The site on this target is a mostly nonpolar helical surface threaded with charge. Tryptophan, methionine, leucine, phenylalanine and alanine offer grease to bury, while arginines and glutamates sit among them and need partners or room. A binder has to cover the first without mishandling the second. The target is a MarR family transcriptional regulator from Thermomicrobia; proteins of this family are typically bacterial DNA-binding regulators. The binder is a nanobody, numbered here sequentially along the chain shown rather than by an antibody scheme.

Target: MREQRQRLTERLLENLRLVIQALHATSSRQWMELELTTAQLRMLFTLATAQPATVGELAERLDISGPTASHLVDRLVQAGLVSRAEDPADRRRTLVRLTAAGDDLTRRLRQGNREALLPLLERLALEDLESLDRGLAALAQAAKDSGLASPELERGVRDTGTR

Starting binder: QVQLQESGGGLVQTGGSLRLSCKASGRTSSISIMAWSRQAPGKQREFVASILWSGGTAYYSGSVKGRFTVSRDNAKETVYLQMNDLKPEDSAVYYCAALVPDGPFFGRPMLIYWGRGTQVTVSS

Here is the predicted structure of the unmutated complex.
């Protein structure tokens, strides 16, 4: 029982690694053709999950200094991917949000991964798809119970959306 | 963090061959994909080839497919780009890249670590 569980866990981790690698391989070209730093990409994706945000909120969520966050925002504004405006409730605060171009870029990058996954899921027999859903739902719950769930995952679970 | 060092660039005649090397160091266990891109003066950086770090599956741009081969040496943590039948339009600075997922889930960006680049010049 303990050895069978361990062997199965090892197989699951290897299978997960293979699937994730295939998805990343399909999208790697899109990522490599960007003229953005890793820090800039992290900021864009942070905004995509929760905007508008102040520079201070971005600094906290990215675990960077305020000056570093402000500099990254400046770079993204220069790239046309982010805009800033004074907070109408407090003119000393700056609200940051994605531009249409920034929103399009982050959506395309996220959709590329999803679009690579959808054809794989469609190849599964219904019974396999149901088993996978059951397993992933259990794992998602375990992540919530352990505090590993991201704000993005938690919002997605509660948000029923139009799709 | 990952550090990358390219080598093997140089001057070669049209129709010739070169082999580029890229040695990875640092947190190499976190690498998912190794890749090559190139940038000619005045042009955007373009994708050349990539290879899965652990599986060896390779992908190529249309402009190099059939002429270039990417490969990996597990023991040396090194990726190679074999370039055959070189053309003047292949002249560029070639960059090695390591793609590292920013966590285990979708919706996070790929982190990209770049090498310094190595010049390839193909004379007509």
């Amino acid at each position: 029982m303990r050895e069978q569980r361990q062997r199965l866990t090892e197989r699951l981790l290897e299978n997960l690694r293979l699937v994730i690698q295939a998805l990343h391989a399909t999208s790697s070209r899109q990522w490599m053709e960007l003229e953005l730093t890793t820090a800039q990409l992290r900021m864009l994706f942070t905004l995509a999950t929760a905007q508008p945000a102040t520079v201070g909120e971005l600094a906290e969520r990215l675990d960077i200094s305020g000056p570093t966050a402000s500099h990254l925002v400046d770079r993204l504004v220069q790239a046309g991917l982010v805009s800033r405006a004074e907070d109408p409730a407090d003119r000393r605060r700056t609200l940051v949000r994605l531009t249409a171009a920034g929103d399009d870029l982050t959506r395309r990058l996220r959709q590329g991964n999803r679009e690579a996954l959808l054809p794989l899921l469609e190849r599964l027999a219904l019974e396999d798809l149901e088993s996978l859903d059951r397993g992933l739902a259990a794992l998602a719950q375990a992540a919530k119970d352990s505090g590993l769930a991201s704000p993005e995952l938690e919002r997605g679970v509660r948000d029923t959306g139009t799709r | 963090q990952v550090q990358l060092q390219e080598s093997g660039g140089g001057l070669v005649q049209t129709g010739g061959s070169l082999r580029l090397s890229c040695k990875a160091s640092g947190r190499t266990s976190s690498i998912s994909i190794m890749a090559w891109s190139r940038q000619a003066p005045g042009k955007q950086r373009e994708f050349v080839a990539s290879i899965l770090w652990s599986g060896g599956t390779a992908y190529y741009s249309g402009s190099v497919k059939g002429r270039f081969t990417v490969s990996r040496d597990n023991a040396k943590e090194t990726v190679y780009l074999q370039m055959n039948d070189l053309k003047p339009e292949d002249s560029a600075v070639y960059y090695c890249a390591a793609l590292v997922p920013d966590g285990p889930f979708f919706g996070r960006p790929m982190l990209i670590y770049w090498g310094r680049g190595t010049q390839v010049t193909v004379s007509s």

Every structure and every effect on binding described here comes from a structure prediction model scoring the interface; nothing has been measured.

In the starting model, the binder's CDR3 covers target W31, T38, R42 and F45, its CDR2 reaches target Q21 and A25, and framework residues F47 and W114 rest against target M32. Each trial alters the incumbent, the best design so far, and is compared with it.

## Trial 1: L99Y/P109K

Following L99Y/P109K, this binder is predicted to bind the target less tightly, so the starting design remains the incumbent. Both positions are in CDR3. L99 lies against target S28 and M32, and P109 sits among target W31, L41, R42 and F45. Neither new side chain is placed reliably in the model. One likely problem is charge: K109 brings a positive group to a pocket that already holds target R42.

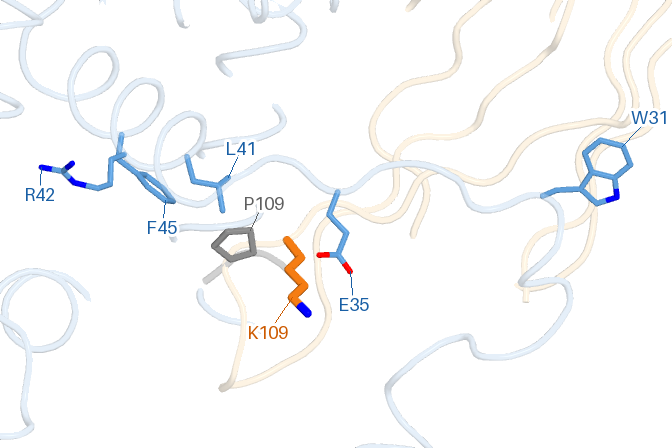
P109K, with the old side chain in gray, the new one in orange and target residues W31, E35, L41, R42 and F45 in blue. Only one of the repeated predictions is pictured each time, with dashes for its possible hydrogen bonds; some don't hold up in repeat predictions, and the text doesn't count them.

## Trial 2: A97R/M110I

Against the incumbent, A97R/M110I likely loses on binding, and neither substitution is kept. In CDR3, A97 only grazes target M32, while M110 covers target H24 and W31. The model gives no dependable position for R97 or I110. A plausible reason is that arginine is large and charged where a small alanine had fitted, though the shorter I110 may contribute too.

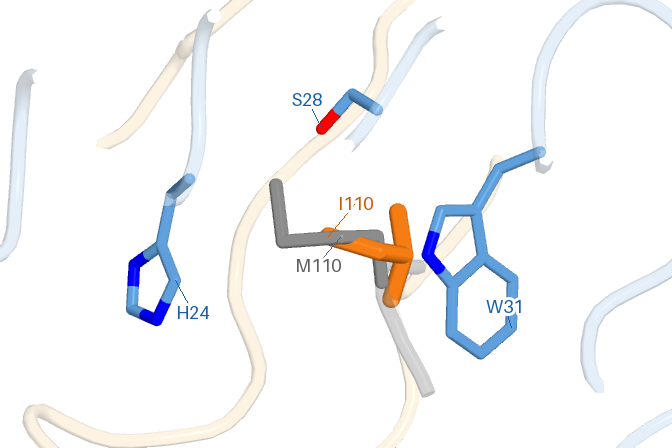
M110I beside target residues H24, S28 and W31.

## Trial 3: S54W/I112L

For the binder in complex with the target, the S54W/I112L variant is predicted to be an affinity-reducing change, and the incumbent stands. S54, in CDR2, hydrogen-bonds to target R17 and Q21. I112, in CDR3, lies on target W31 while its backbone hydrogen-bonds to target T38. The new contacts cannot be read with confidence. Tryptophan is a poor substitute for serine's small polar group, which may explain part of the loss.

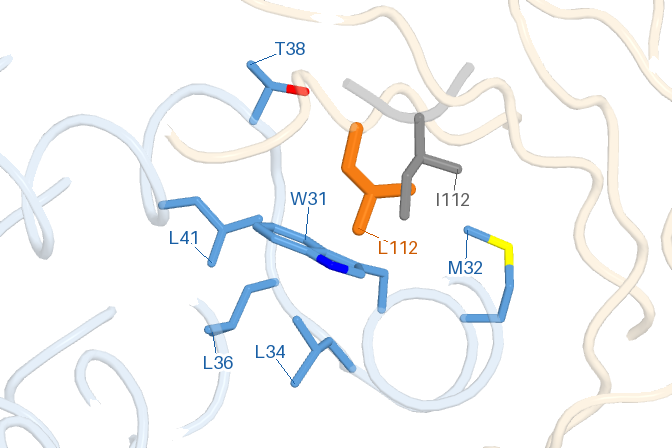
I112L near target residues W31, M32, L34, L36, T38 and L41.

## Trial 4: A35G

Following A35G, this binder is predicted to bind the target more tightly, and G35 enters the incumbent. A35, in CDR1, rests on target M32; glycine makes only slight contact there. Elsewhere, binder S37 gains a hydrogen bond to the backbone of target M32, and Q39 gains one to target E35. The D102 salt bridge to target R42 disappears, as does the contact between L111 and R42. Removing a methyl group may let the binder settle closer to the target's polar groups.

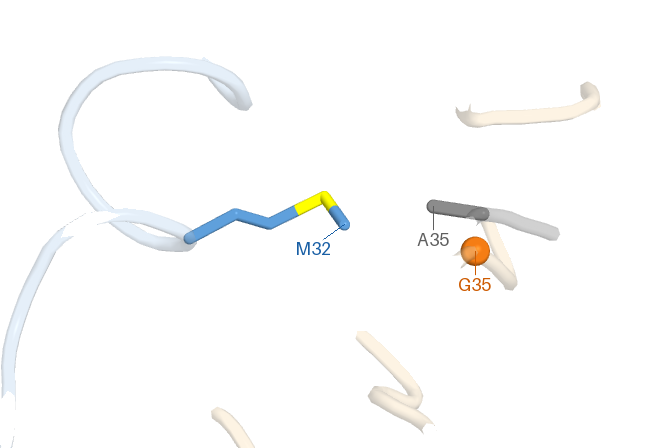
A35G facing target residue M32.

## Trial 5: G35W/L52I

Against the incumbent, G35W/L52I likely loses on binding by a wide margin, so G35 and L52 stay. G35 is the newly introduced CDR1 glycine beside target M32, and L52 is a CDR2 residue lying on target Q21 and A25. Neither replacement has a trustworthy modelled position. The likeliest culprit is size, since tryptophan fills the space that glycine leaves open, but L52I was changed at the same time.

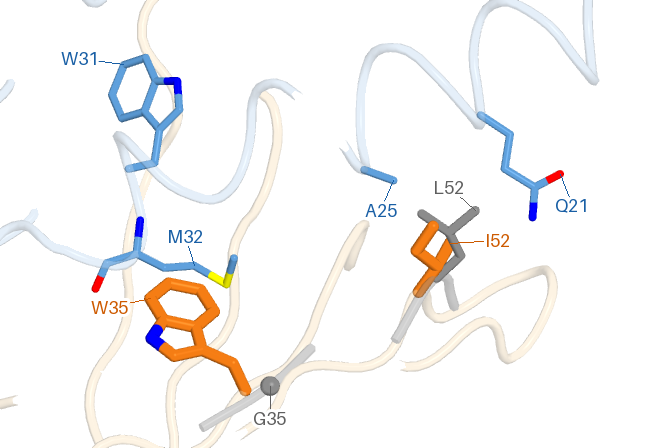
G35W and L52I with target residues Q21, A25, W31 and M32.

## Trial 6: L99R/F106L/P109F

For the binder in complex with the target, the L99R/F106L/P109F variant is predicted to be a strongly affinity-reducing change, and none of it is carried forward. All three positions are in CDR3. L99 covers target S28 and M32, F106 just reaches target N113, and P109 lies on target W31 and F45. The model is unsure where all three new side chains go. R99 puts a charge in place of a nonpolar contact, a probable cost that cannot be separated from the other two changes.

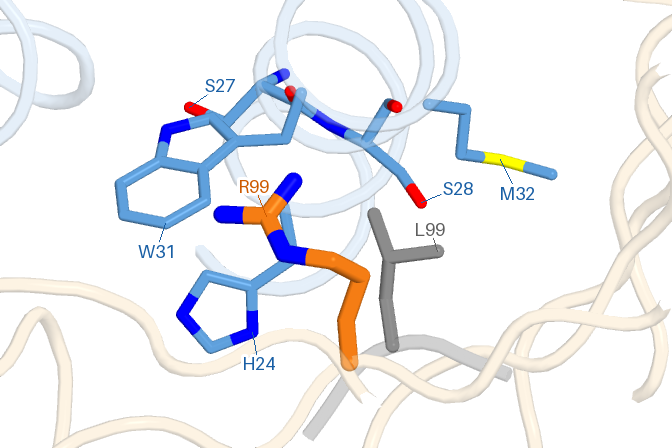
L99R near target residues H24, S27, S28, W31 and M32.

## Trial 7: S54D/Y113L

Following S54D/Y113L, this binder is predicted to bind the target about as tightly as the incumbent, which is retained. In CDR2, S54 hydrogen-bonds to target R17; D54 forms a salt bridge with it, and its backbone hydrogen-bonds to target Q21. In CDR3, Y113 has a slight contact with target T38 that L113 loses, while F106 gains contact with target N113. The better charge match at R17 may be offset by losses elsewhere, including the cost of stripping water from charged groups.

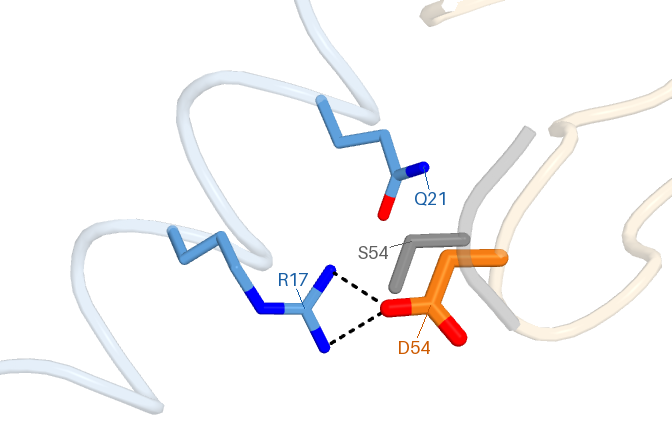
S54D with target residues R17 and Q21.

## Trial 8: L52F/F105R/R108I

Against the incumbent, L52F/F105R/R108I likely wins on binding, and all three substitutions are carried forward. In CDR2, F52 keeps L52's contacts with target Q21 and A25 and adds H24. In CDR3, F105 brushes target N113, whereas R105 lies loosely near target R61 and D63. R108 has no lasting target contact, but I108 rests on target F45. L99 also reaches target W31, while S54 loses its hydrogen bond to R17 and P101 its contact with H24. Greater nonpolar burial through F52 and I108 is a reasonable explanation, though the three effects are not separated.

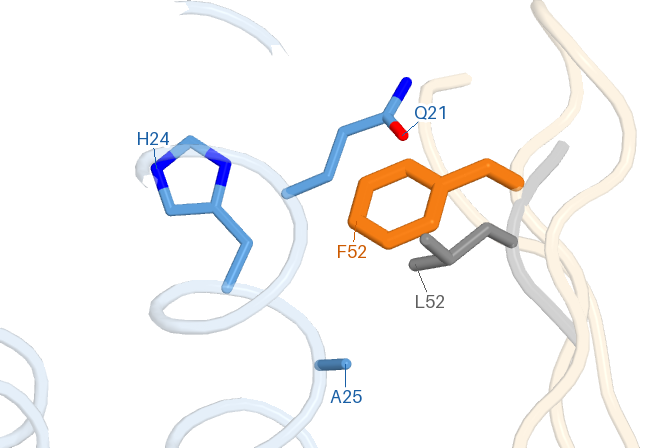
L52F with target residues Q21, H24 and A25.

## Trial 9: F106L

For the binder in complex with the target, the F106L variant is predicted to be an affinity-neutral change, and F106 stays in the incumbent. This CDR3 phenylalanine lies on target L62; the leucine lies instead against target R42. L99 loses its contact with target W31. One nonpolar side chain replaces another, which probably leaves the overall balance little changed.

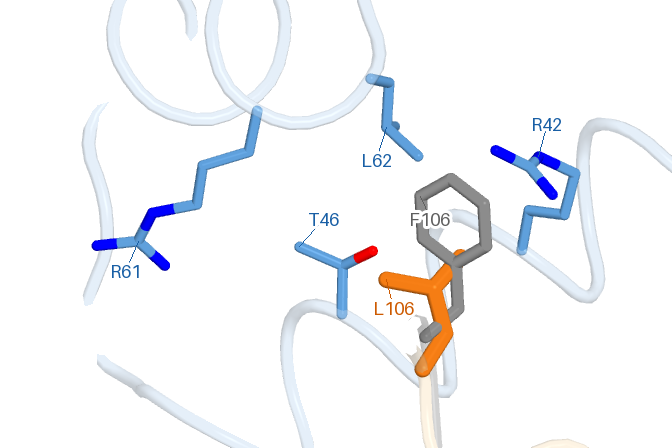
F106L near target residues R42, T46, R61 and L62.

## Trial 10: I108F/P109F

Following I108F/P109F, this binder is predicted to bind the target less tightly, so I108 and P109 remain. In CDR3, I108 touches target F45, but F108 turns to target N113. P109 contacts target W31, F45 and R110, of which F109 keeps only F45. L99 also loses target W31. Two bulky rings side by side may be hard to fit here, so the added aromatic surface does not restore the lost contacts.

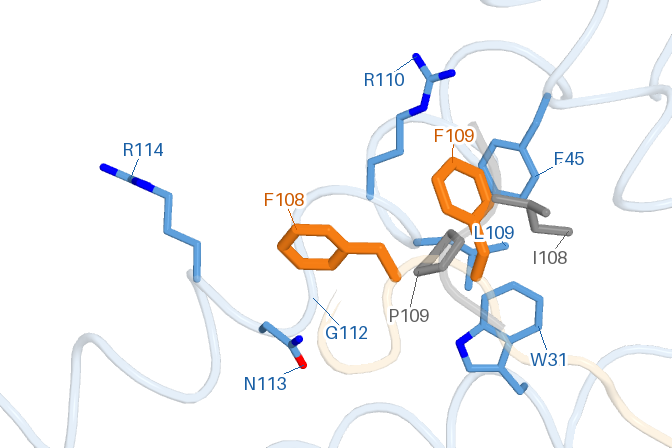
P109F and I108F with target residues W31, F45, L109, R110, G112, N113 and R114.

## Trial 11: Y59R/P109T/L111I

Against the incumbent, Y59R/P109T/L111I likely loses on binding by a large margin, and nothing is kept. Y59, in CDR2, lies on target A25. In CDR3, P109 touches target W31, F45 and R110, and L111 covers target T38. None of the replacements settles into a reliable modelled position. Arginine and threonine are both more polar than a mainly nonpolar surface seems to suit, but the contributions cannot be divided.

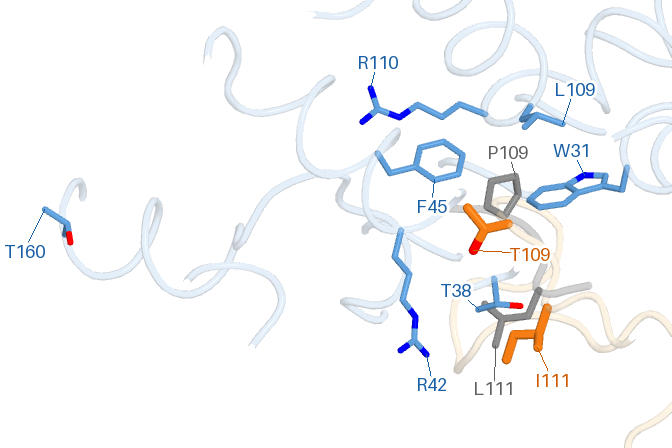
P109T and L111I near target residues W31, T38, R42, F45, L109, R110 and T160.

## Trial 12: L99K/D102L/P109L

For the binder in complex with the target, the L99K/D102L/P109L variant is predicted to be a strongly affinity-reducing change, and the incumbent is untouched. In CDR3, L99 contacts target S28, W31 and M32, and P109 contacts target W31, F45 and R110; D102 has no steady partner. All three new side chains are modelled too uncertainly to interpret. K99 gives up a nonpolar side chain for a charged one, which is a likely part of the loss.

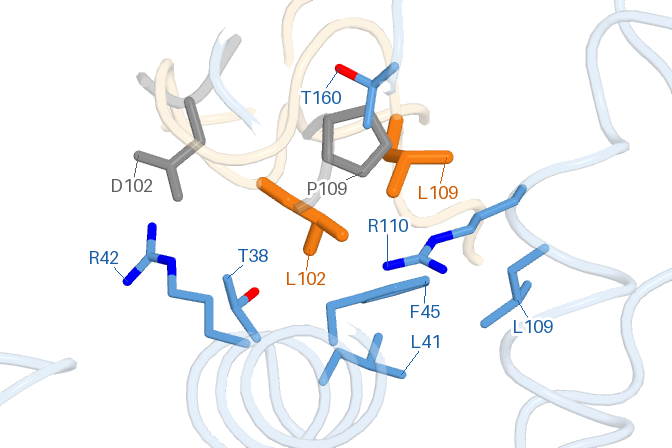
P109L and D102L with target residues T38, L41, R42, F45, L109, R110 and T160.

## Trial 13: Y59D/G107P/P109V

Following Y59D/G107P/P109V, this binder is predicted to bind the target less tightly, and the incumbent continues unchanged. In CDR2, Y59 gives up target A25, and D59 forms a salt bridge with target R29. In CDR3, V109 keeps P109's contact with target F45 but loses W31 and R110. The slight contacts of G107 with F45 and R110 give way to a slight one between P107 and H24, and L99 loses W31. One new ion pair probably does not repay the lost nonpolar contact.

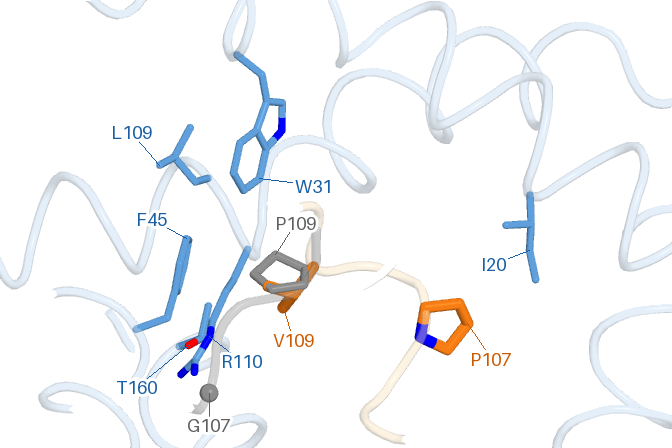
P109V and G107P near target residues I20, W31, F45, L109, R110 and T160.

## Trial 14: F52K/F106G/G107P

Against the incumbent, F52K/F106G/G107P likely loses on binding, and all three substitutions are dropped. In CDR2, F52 covers target Q21, H24 and A25, but K52 keeps only H24. In CDR3, F106 lies on target L62 and G106 touches nothing steadily; P107 makes the same slight contacts as G107. D102 regains its salt bridge to target R42, while Q39 loses its side-chain packing against E35. Losing two aromatic side chains plausibly outweighs the recovered ion pair.

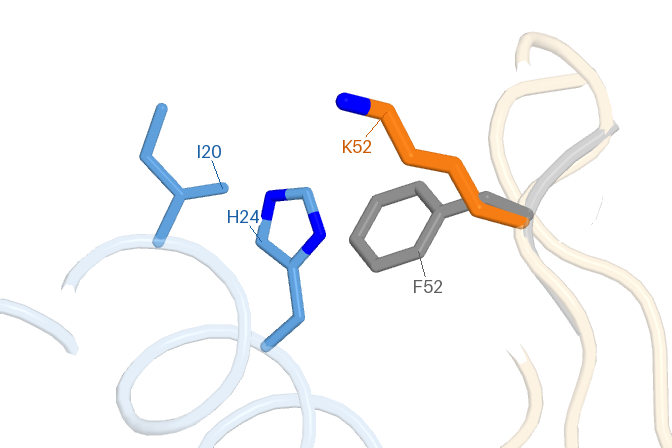
F52K near target residues I20 and H24, with the old binder laid onto the new model.

## Trial 15: F106L/M110W

For the binder in complex with the target, the F106L/M110W variant is predicted to be an affinity-enhancing change, and both substitutions join the incumbent. In CDR3, L106 leaves target L62 for R42 and F45, with a backbone hydrogen bond to target R110. M110 touches target W31, while W110 covers H24, S28 and W31. L99 loses W31, and P109 loses F45. Because F106L alone is predicted neutral in this same background, the gain probably depends on W110, whose broad aromatic surface covers more of the target.

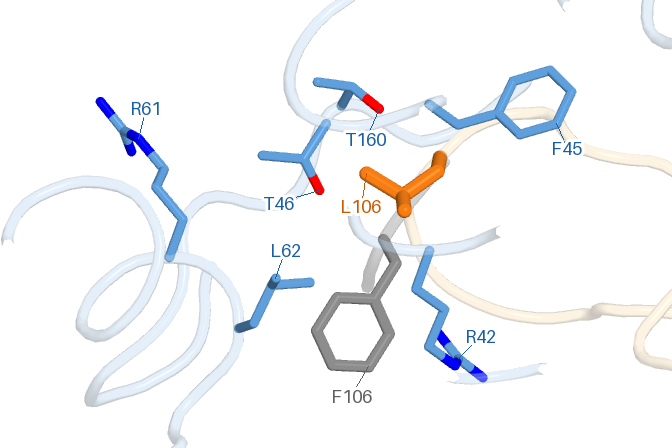
F106L with target residues R42, F45, T46, R61, L62 and T160.

## Trial 16: F52G/L99S/R105N

Following F52G/L99S/R105N, this binder is predicted to bind the target far less tightly, so none of the three is adopted. In CDR2, F52 covers target Q21, H24 and A25, while G52 only skims Q21. In CDR3, L99 leaves target S28 and M32, and S99 hydrogen-bonds to H24. R105 sits near the like charge of target R42 but has backbone hydrogen bonds with target T160 and G161; N105 has no steady contact. S32 gains a hydrogen bond to H24, I33 gains contact with A25, and T57 loses its hydrogen bond to Q21. The new polar contacts probably cannot replace two large nonpolar side chains.

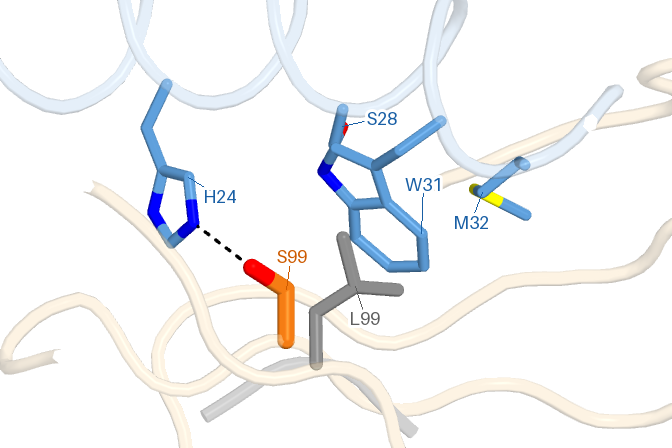
L99S with target residues H24, S28, W31 and M32.

## Trial 17: S50M/T57Q/R105Y

Against the incumbent, S50M/T57Q/R105Y likely ties on binding, and the incumbent is retained. In CDR2, S50 grazes target M32, whereas M50 covers both A25 and M32. T57 hydrogen-bonds to target Q21; Q57 touches it without that bond. In CDR3, Y105 escapes R105's like-charge proximity to target R42 but loses the backbone hydrogen bonds with T160 and G161, keeping a faint contact with N113. Gains in nonpolar contact may simply balance lost hydrogen bonds.

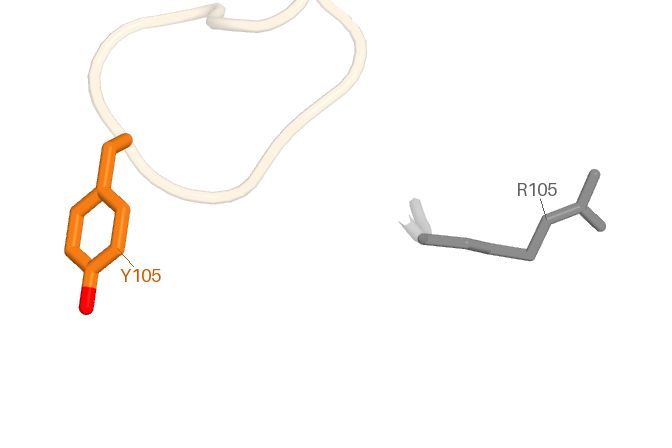
R105Y, with the old binder laid onto the new model and no target residue close enough to be drawn.

## Trial 18: G55S/P101I/D102E

For the binder in complex with the target, the G55S/P101I/D102E variant is predicted to be an affinity-enhancing change, and all three substitutions enter the incumbent. In CDR2, G55 has no steady contact, but S55 hydrogen-bonds to target Q21. In CDR3, E102 forms a salt bridge with target R42 that D102 lacks in the incumbent, while position 101 has no steady contact before or after. R45 gains a backbone hydrogen bond to target E35, L99 regains W31, W110 adds S27, and P109 loses W31. The longer acidic side chain may reach R42 more readily, but its share of the gain is not isolated.

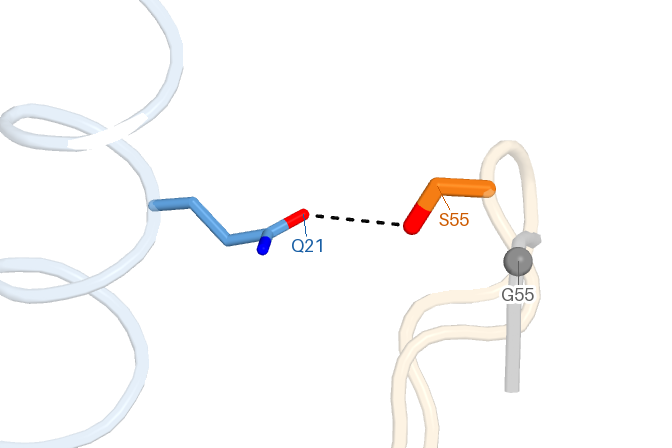
G55S beside target residue Q21.

## What this target wants from a binder

The last incumbent is the best design overall, and its predicted binding is far stronger than the starting design's.

Final binder: QVQLQESGGGLVQTGGSLRLSCKASGRTSSISIMGWSRQAPGKQREFVASIFWSSGTAYYSGSVKGRFTVSRDNAKETVYLQMNDLKPEDSAVYYCAALVIEGPRLGIPWLIYWGRGTQVTVSS

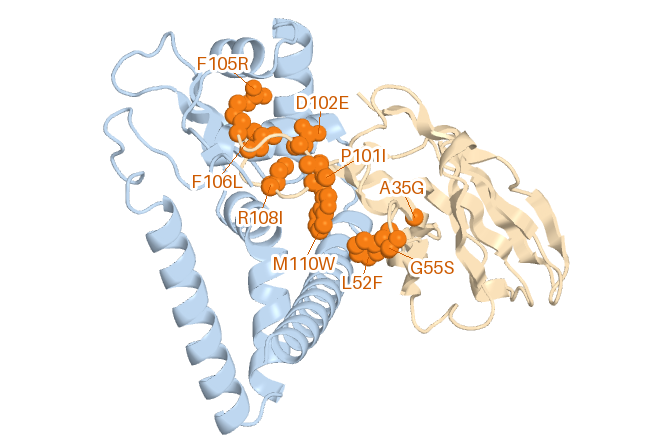
The whole final complex, with the target in pale blue, the binder in pale orange and the side chains that differ from the start as orange spheres.

The predictions favor a broad nonpolar surface with a few well-placed polar contacts. In CDR3, L99, I108, W110, L111 and I112 cover the target around W31, M32, T38 and F45. Position 110 favors a wide aromatic side chain, the clearest lesson in this loop. Position 99 appears to want leucine: tyrosine, arginine, lysine and serine all appear in weaker variants, though always alongside other changes.

In CDR2, position 52 favors phenylalanine over target Q21, H24 and A25; variants with isoleucine, lysine or glycine there fare worse, again in combination. Y59 covers A25, while S55 and T57 supply hydrogen bonds to Q21. Position 35 favors glycine over alanine, the one gain here that comes from a single substitution, and tryptophan there looks risky.

Around the edge, S37, Q39 and R45 meet the backbone of M32 and the acidic E35, F47 and W114 cover M32, and E102 pairs with R42. That ion pair helps only as part of a good fit: the design improves in Trial 4 despite losing it and weakens in Trial 14 despite regaining it.

What to avoid is charge or lost bulk where the binder buries nonpolar surface, and extra bulk where space is tight. Proline at 109 is best left alone, since every variant replacing it is predicted weaker, but none tests it by itself and its direct contacts fade in the final model. Position 106 is more forgiving, accepting either phenylalanine or leucine with little predicted difference.